Engineer: The target is an acetyltransferase from Neisseria, possibly a single domain of it: MHEVIHYPERRRFQIDINGLEAGYISYTEHNGSWDVDHTEVSPNFRNQGIARMLVDALTAYAEAHGIPLTASCDYAARFIG

The starting nanobody, numbered sequentially along its chain, is: EVQLVESGGGVVQPGGSLRLSCAASGFTRPIYVMYWYRQAAGIERELIASIAYSGKKDYVDSVKGRFTISRDNSENTMYLQMNSLRAEDTGLYYCAALTPGENGLRFYAYWGQGTLVTVSS

In silico complex, binder last:
Amino acid sequence: MHEVIHYPERRRFQIDINGLEAGYISYTEHNGSWDVDHTEVSPNFRNQGIARMLVDALTAYAEAHGIPLTASCDYAARFIG
Amino acid sequence: EVQLVESGGGVVQPGGSLRLSCAASGFTRPIYVMYWYRQAAGIERELIASIAYSGKKDYVDSVKGRFTISRDNSENTMYLQMNSLRAEDTGLYYCAALTPGENGLRFYAYWGQGTLVTVSS
């Protein structure tokens, strides 16, 4: 089981595996909207399928809180919009 | 305890079909998204299909038109119907699930152990 944690103060959703940062997705905030600007997965965790789960966790949070999304990150843009 | 258990893998000839199942148990909250991944030897694990609680489906291009994902929310079971199988579809197929936590700051990702699909001449 892996956890995805939203850190609002750092404007990112992060996944840790075995106490190590495995990846994150970040956003910038403007007038109550978010632009998803970066998705990163640590090389040691690339083959564990976590990038899509980061996007989905961010999207679920934004939907539940009525936050409009755009994506300047190429990866995230495939699933947002 | 939370578990994802895949089944339905096996050996088939090219052009054949298989139906995979993923049984989810022990979840106390709705599963937001369920996923099928596959991993061939020496290759990174690849997302191939996903299905949201709403029924929204997503597929990678290499399986579109050949694979169909579905889920039964009342039984917490997901399926993958695989038709027109090719040698390159050979691999270990994993189920995964994303579920919300108690507060708005956490989500949990779970993985099954996988079921082997071999498409051989």
């Amino acid at each position: 089981m892996h956890e995805v944690i939203h850190y609002p103060e750092r404007r990112r959703f992060q996944i840790d595996i075995n106490g190590l940062e495995a990846g994150y997705i970040s956003y910038t905030e403007h007038n109550g909207s978010w632009d998803v600007d970066h998705t990163e997965v640590s090389p040691n965790f690339r083959n564990q399928g976590i990038a899509r789960m980061l996007v989905d966790a961010l999207t679920a949070y934004a939907e539940a809180h009525g936050i409009p999304l755009t994506a300047s990150c190429d990866y995230a843009a495939r699933f947002i919009g | 305890e939370v578990q994802l258990v895949e089944s339905g893998g096996g050996v088939v000839q090219p052009g054949g079909s298989l139906r995979l199942s993923c049984a989810a148990s022990g979840f106390t909250r709705p599963i937001y998204v369920m996923y099928w991944y596959r991993q061939a030897a020496g290759i990174e694990r690849e997302l191939i299909a996903s299905i949201a609680y709403s029924g929204k489906k997503d597929y990678v291009d290499s399986v579109k038109g050949r694979f169909t994902i579905s889920r039964d929310n009342s039984e917490n079971t997901m399926y993958l119907q695989m038709n027109s199988l090719r040698a390159e579809d050979t691999g270990l197929y994993y189920c995964a699930a994303l579920t919300p936590g108690e507060n708005g700051l956490r989500f949990y990702a779970y993985w099954g152990q996988g079921t082997l699909v071999t498409v051989s001449s």

Analyst: Every structure and binding outcome here is computed rather than measured.

Engineer: Binder Y53, in CDR2, makes no lasting contact with the target. With Y53->F, is binding tightened or loosened?

Analyst: Seemingly neither, going by the prediction. Phenylalanine doesn't engage the target either, so the missing hydroxyl probably matters little. The starting design remains the parent sequence, the best so far.

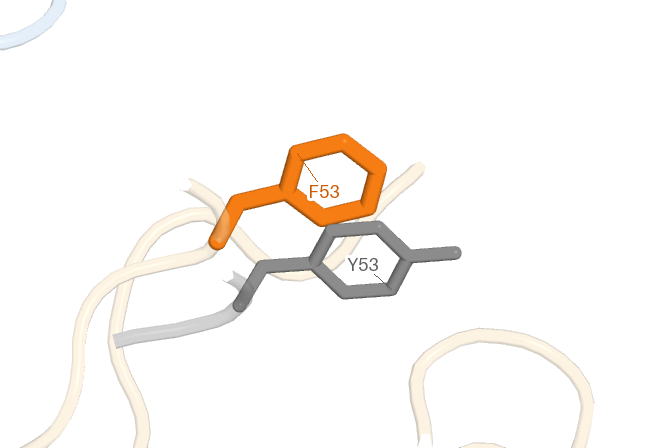
Y53->F, with the old side chain gray and the new one orange; target residues, blue in close-ups, are too distant to appear. Each close-up shows one of several predicted models, with close polar atoms joined by dashes; some don't hold up in repeat predictions, and the text doesn't count them.

Engineer: Binder R106, in CDR3, forms a salt bridge with target E3 and rests against I5 on the same strand. Does R106->K improve or worsen binding?

Analyst: Neither; it is predicted to be neutral. Lysine keeps both interactions, suggesting that either long, positive side chain serves. The parent sequence keeps arginine.

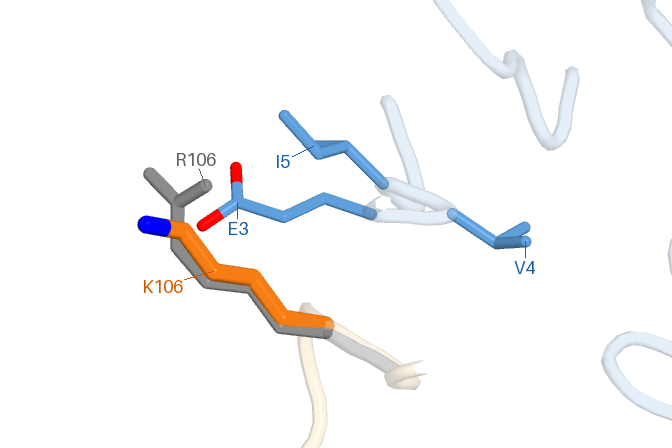
R106->K beside target E3, V4 and I5.

Engineer: Binder Y110 touches target M1. Would dropping Y110->F from the panel mean missing a better binder?

Analyst: No, it is predicted to bind about the same. Phenylalanine still meets target M1, so the hydroxyl seems dispensable, though binder F107 loses touch with target Y61. The edit isn't kept.

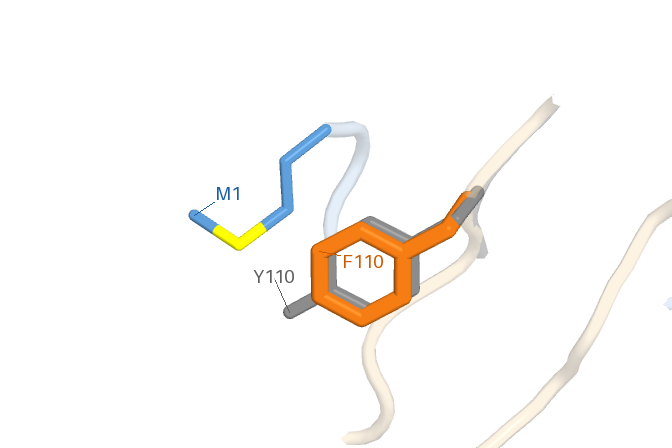
Y110->F beside target M1.

Engineer: Along a target helix, binder Y32 meets A60, binder V33 meets D56, and binder G104 only grazes Y61. Does Y32->T/V33->Y/G104->Y improve complementarity?

Analyst: Yes, predicted binding improves, and this becomes the parent sequence. Binder T32 and Y33 keep the old partners, while Y104 lies across target Y61, A64 and H65. Binder L105 stops leaning on target H6 and P8. Covering more helix where glycine has no side chain is a plausible gain, but no edit is isolated.

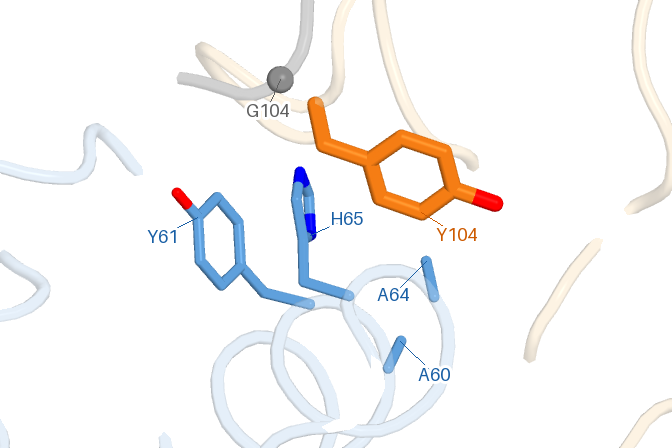
G104->Y with target A60, Y61, A64 and H65.

Engineer: Binder L98 sits against target D56 and A57. Binder A109 touches target M53 and pairs backbones with target H2. Does L98->T/A109->S make a weaker binder?

Analyst: Yes, a far weaker one in the prediction. Serine retains alanine's contacts and binder Y104 picks up target A60, but threonine has no stable partner. Losing leucine's reach, or adding polarity at nonpolar contacts, could be responsible. The parent sequence stands.

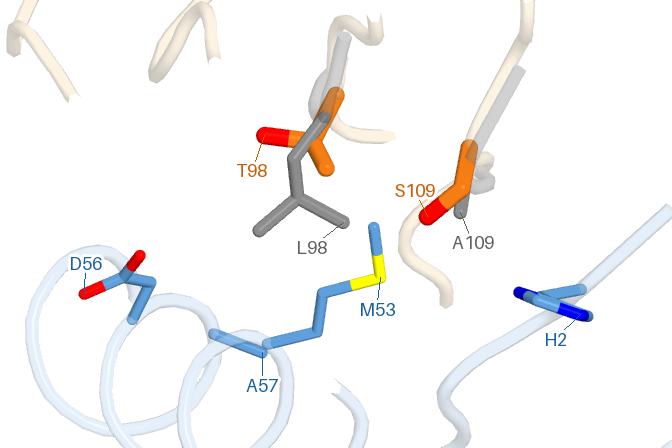
L98->T/A109->S with target H2, M53, D56 and A57.

Engineer: Binder L105 makes a backbone hydrogen bond with target H6. With L105->M, is binding tightened or loosened?

Analyst: Neither, as modelled. The bond persists, presumably because it needs no particular side chain, and binder Y104 trades target H65 for A60. Leucine stays in the parent sequence.

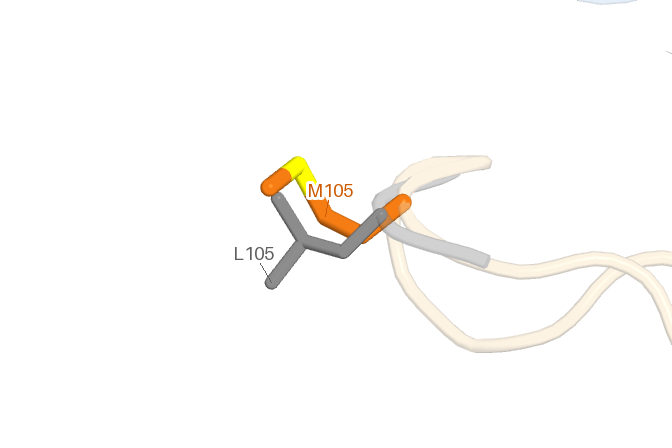
L105->M, with no target residue near enough to show.

Engineer: Binder S50 hydrogen-bonds to target R52. Binder F107 pairs backbones with target V4 and nestles against target A57, A60 and Y61. Does S50->Y/F107->D improve or worsen binding?

Analyst: It worsens predicted binding greatly and is set aside. No reliable bound arrangement emerges, so there are no new contacts to read. Burying a charge in a hydrophobic patch is usually costly, and tyrosine may crowd target R52, but the effects can't be separated.

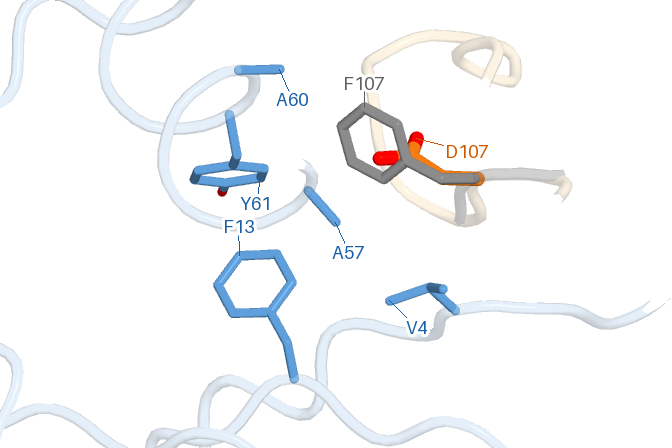
F107->D with target V4, F13, A57, A60 and Y61.

Engineer: Binder Y33 leans on target D56, and binder A109 lies by target H2 and M53. I'm tempted to drop Y33->K/A109->W. Would I miss a better binder?

Analyst: No, drop it; predicted binding declines. Lysine forms a salt bridge with target D56 but approaches the target's positive R52. Tryptophan keeps alanine's contacts and presses on target H2, while binder Y35, Y37 and L98 lose packing against target M53, G49 and A57, respectively. Repulsion, wedging by the large ring, or both may be at work.

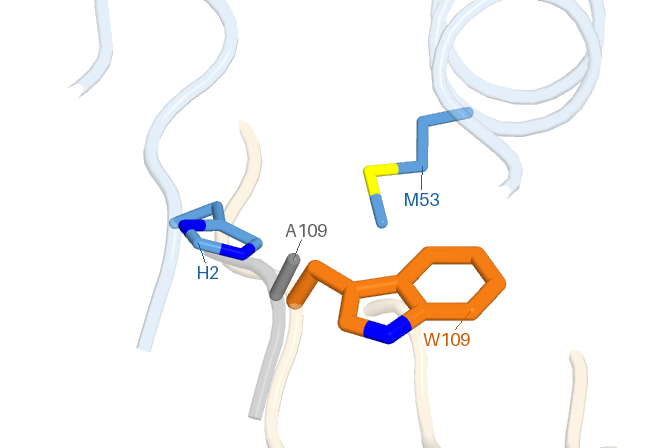
A109->W with target H2 and M53.

Engineer: The ring of binder F107 contacts target A57, A60 and Y61. Does F107->V improve complementarity?

Analyst: No, computed binding worsens sharply. Valine preserves the backbone bond to target V4 but reaches only A57 on the helix. As a lone edit, it suggests that the ring's hydrophobic coverage matters a great deal. Phenylalanine stays.

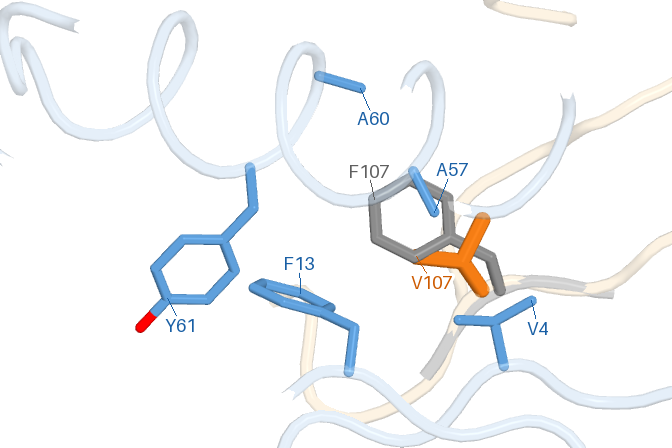
F107->V with target V4, F13, A57, A60 and Y61.

Engineer: Binder Y104 covers target Y61, A64 and H65, and binder L105 bonds to the backbone of target H6. Might Y104->M/L105->A weaken the binder?

Analyst: It is predicted to be stronger, in fact, and becomes the parent sequence. Methionine settles on target A60, Y61 and A64, alanine keeps the backbone bond, and binder D58 gains contact with target F79. A flexible side chain next to a small one may seat the loop better, though their shares are unresolved.

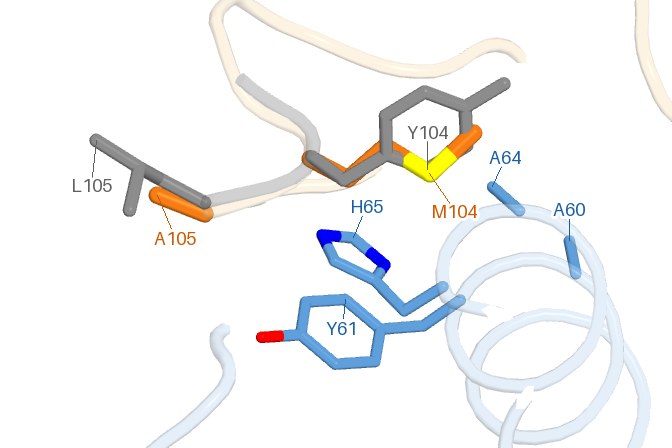
Y104->M/L105->A with target A60, Y61, A64 and H65.

Engineer: Binder Y35 touches target M53 and hydrogen-bonds to target D56. Binder D58 forms a salt bridge with target R52 and touches target F79, while binder L98 meets target D56 and A57. Does Y35->W/D58->Y/L98->E tighten or loosen binding?

Analyst: Loosens it greatly, by the look of the prediction, which offers no trustworthy placement. The edits remove a bonding hydroxyl and a paired charge, and could put an acid beside target D56. Any of these might hurt, and none is kept.

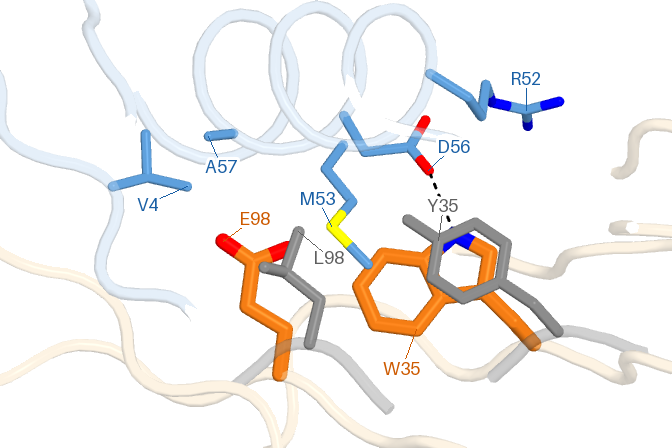
Y35->W/L98->E with target V4, R52, M53, D56 and A57.

Engineer: Binder Y33 rests on target D56, and binder F107 now rests on target A57 and A60. Can you tell me whether Y33->N/F107->Y improves or worsens binding?

Analyst: Worsens it, as computed. Asparagine still touches target D56, and tyrosine keeps phenylalanine's contacts while also touching target Y61 and hydrogen-bonding to its backbone. The contacts don't explain the decline. The parent sequence is unchanged.

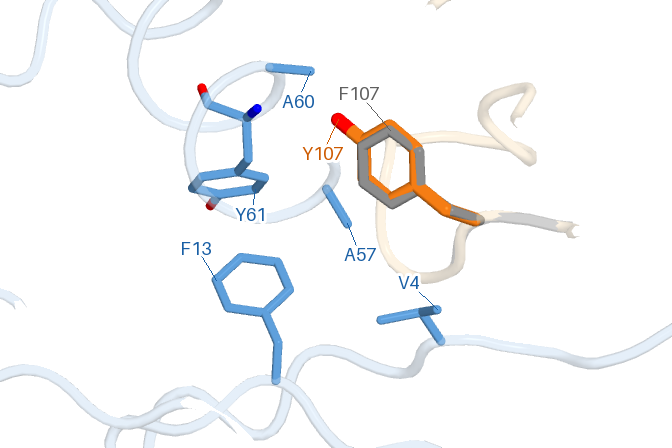
F107->Y with target V4, F13, A57, A60 and Y61.

Engineer: Binder Y33 contacts target D56, binder L98 contacts target D56 and A57, and binder Y108 lies against target M1 and E3. If I skip Y33->K/L98->Y/Y108->L, do I miss a better binder?

Analyst: No, skip it; expected binding falls steeply. The binder's position becomes too uncertain to assign contacts. Tyrosine may be too bulky for leucine's space, and lysine may again approach target R52, but both ideas are conjecture.

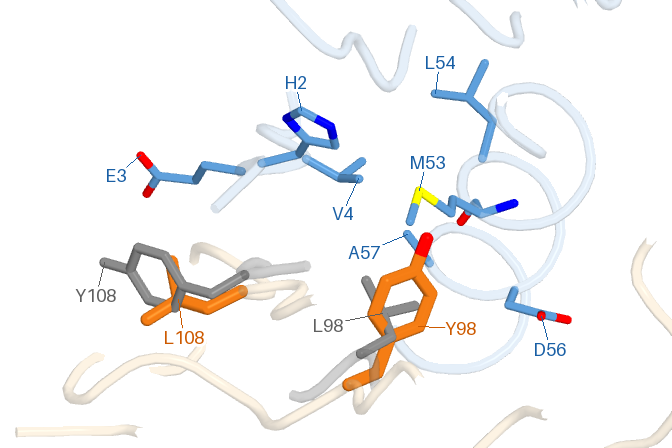
L98->Y/Y108->L with target residues including H2, E3, M53, D56 and A57.

Engineer: Binder S50 hydrogen-bonds to target R52, and binder A105 pairs backbones with target H6. Does S50->Y/A105->F improve the fit?

Analyst: No, modelled binding is far worse. Phenylalanine keeps the backbone bond and reaches target P8, and binder W111 meets target H2. However, tyrosine lies against target R52 without the hydrogen bond, and binder D58 loses both its salt bridge to that arginine and its contact with target F79. Crowding of this polar cluster is a plausible cause, though not isolated. Neither edit carries forward.

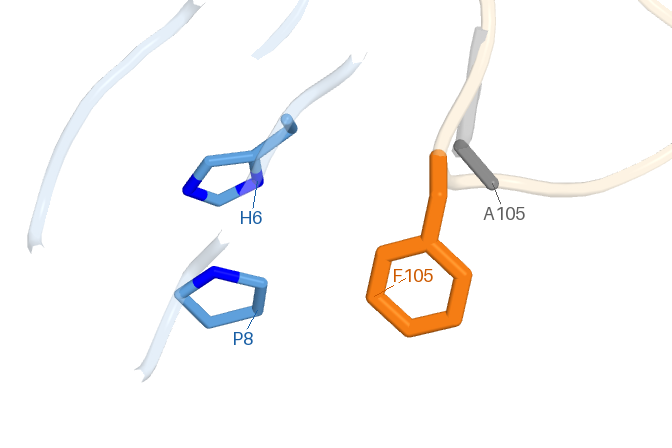
A105->F with target H6 and P8.

Engineer: Binder Y33, in CDR1, lies against target D56. I wonder whether Y33->S makes a weaker binder.

Analyst: Not weaker; the prediction is stronger, and this becomes the parent sequence. Serine still touches target D56 and now hydrogen-bonds to it, so a short hydroxyl side chain seems to suit that carboxylate. The binder may also resettle: its L47 meets target G49, its K56 meets target F79, and its D58 forms a salt bridge with target R78. In exchange, binder Y37 loses its bond to target G49, and binder L98 and Y108 part from target D56 and M1, respectively.

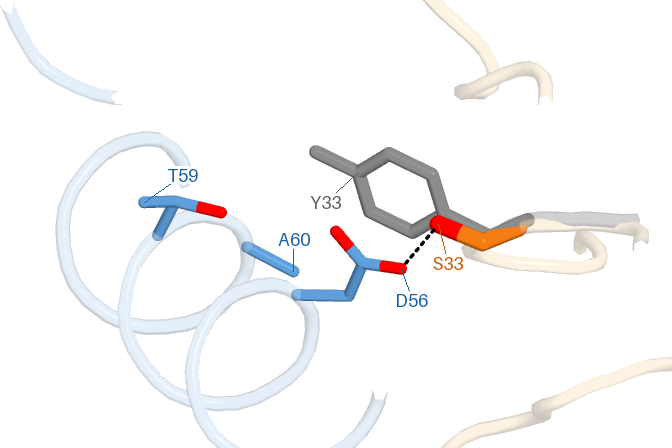
Y33->S with target D56, T59 and A60.

Engineer: Binder M104 covers target A60, Y61 and A64. With M104->Y, is binding tightened or loosened?

Analyst: Seemingly neither, in the prediction, so methionine stays. Tyrosine covers the same residues, and either side chain appears adequate. That hints that L105->A contributes to the earlier paired gain, although the surrounding sequence now differs.

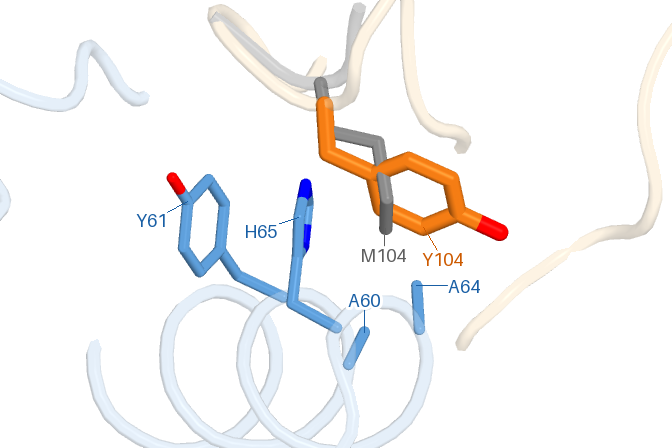
M104->Y with target A60, Y61, A64 and H65.

Engineer: Binder T32 now touches target D56, while binder R106 touches target I5 and pairs its charge with target E3. Does T32->V/R106->F improve or worsen binding?

Analyst: It is predicted to worsen it. Valine contacts target D56 and A60, but phenylalanine retains only target I5. The lost salt bridge is a likely reason, consistent with lysine being tolerated there, though valine may contribute. The parent sequence stands.

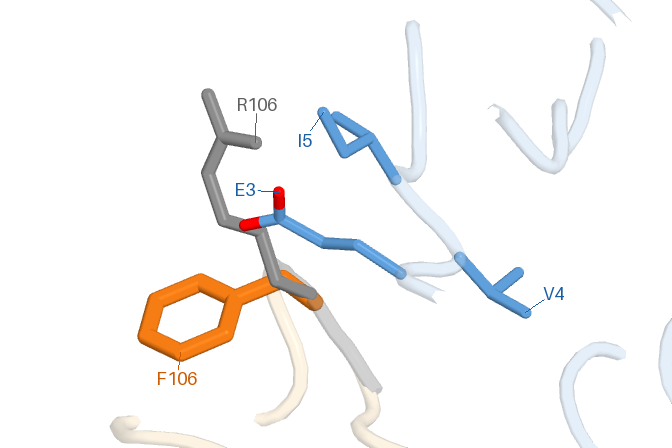
R106->F with target E3, V4 and I5.

Engineer: Binder M104 sits on target A60, Y61 and A64, binder A105 bonds to target H6, and binder R106 engages target E3 and I5. Would leaving out M104->W/A105->Y/R106->M cost me a better binder?

Analyst: No, leave it out; predicted binding drops a long way. Tryptophan extends to target H65, tyrosine keeps the backbone bond, and methionine touches target E3 and I5 without a salt bridge. Binder L98 and F107 even regain target D56 and Y61, respectively. The extra packing apparently can't offset the lost charge, the added bulk, or both.

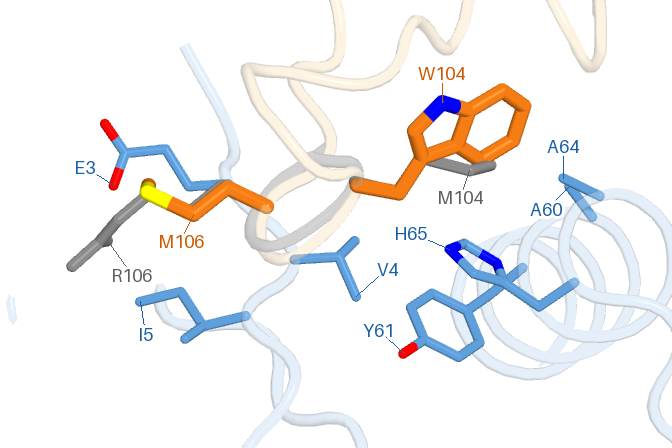
M104->W/R106->M with target residues including E3, I5, Y61, A64 and H65.

Engineer: Binder R29, in CDR1, has no consistent target partner. Does R29->S improve complementarity?

Analyst: No, computed binding is essentially unchanged. Serine finds no partner either, so the position probably lies outside the interface. The edit isn't adopted.

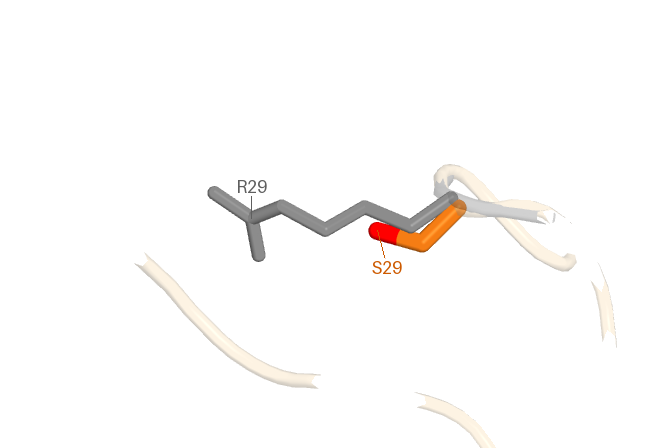
R29->S, with no target residue near enough to show.

Engineer: Which design is best overall?

Analyst: The one carrying Y32->T/V33->S/G104->M/L105->A, predicted to bind far better than the start, with a confidently modelled interface: EVQLVESGGGVVQPGGSLRLSCAASGFTRPITSMYWYRQAAGIERELIASIAYSGKKDYVDSVKGRFTISRDNSENTMYLQMNSLRAEDTGLYYCAALTPGENMARFYAYWGQGTLVTVSS

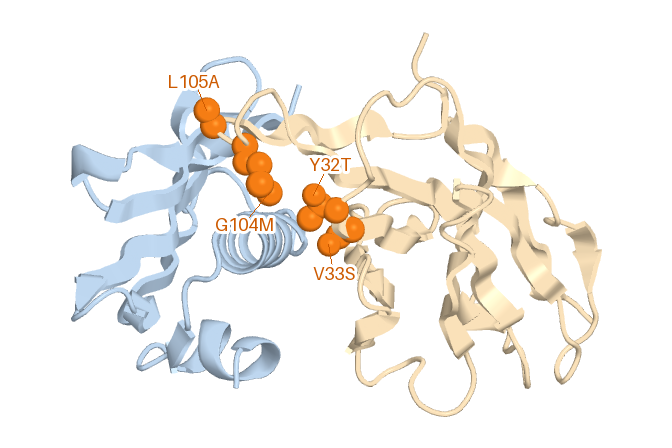
The whole final complex, with the target pale blue, the binder pale orange, and side chains that differ from the start as orange spheres.

Engineer: What does this target want from a binder?

Analyst: The predictions favor a CDR3 that runs along the target's strand, with binder positions 105, 107 and 109 pairing backbones with target H6, V4 and H2. On the binder, they favor phenylalanine at 107 and leucine at 98 against the helix, methionine or tyrosine at 104, and arginine or lysine at 106 facing target E3. Alanine suffices at 105 and 109.

On the polar side, they favor binder S33 and Y35 hydrogen-bonding to target D56, binder S50 bonding to target R52, and binder D58 near the target's arginines. Binder positions 29, 53 and 110 tolerate the edits tried.

The clearest thing to avoid is shrinking binder F107 to valine. Variants with several edits also argue, less directly, against losing the charge at 106, replacing leucine at 98, lysine at 33, and large rings at 50, 105 or 109.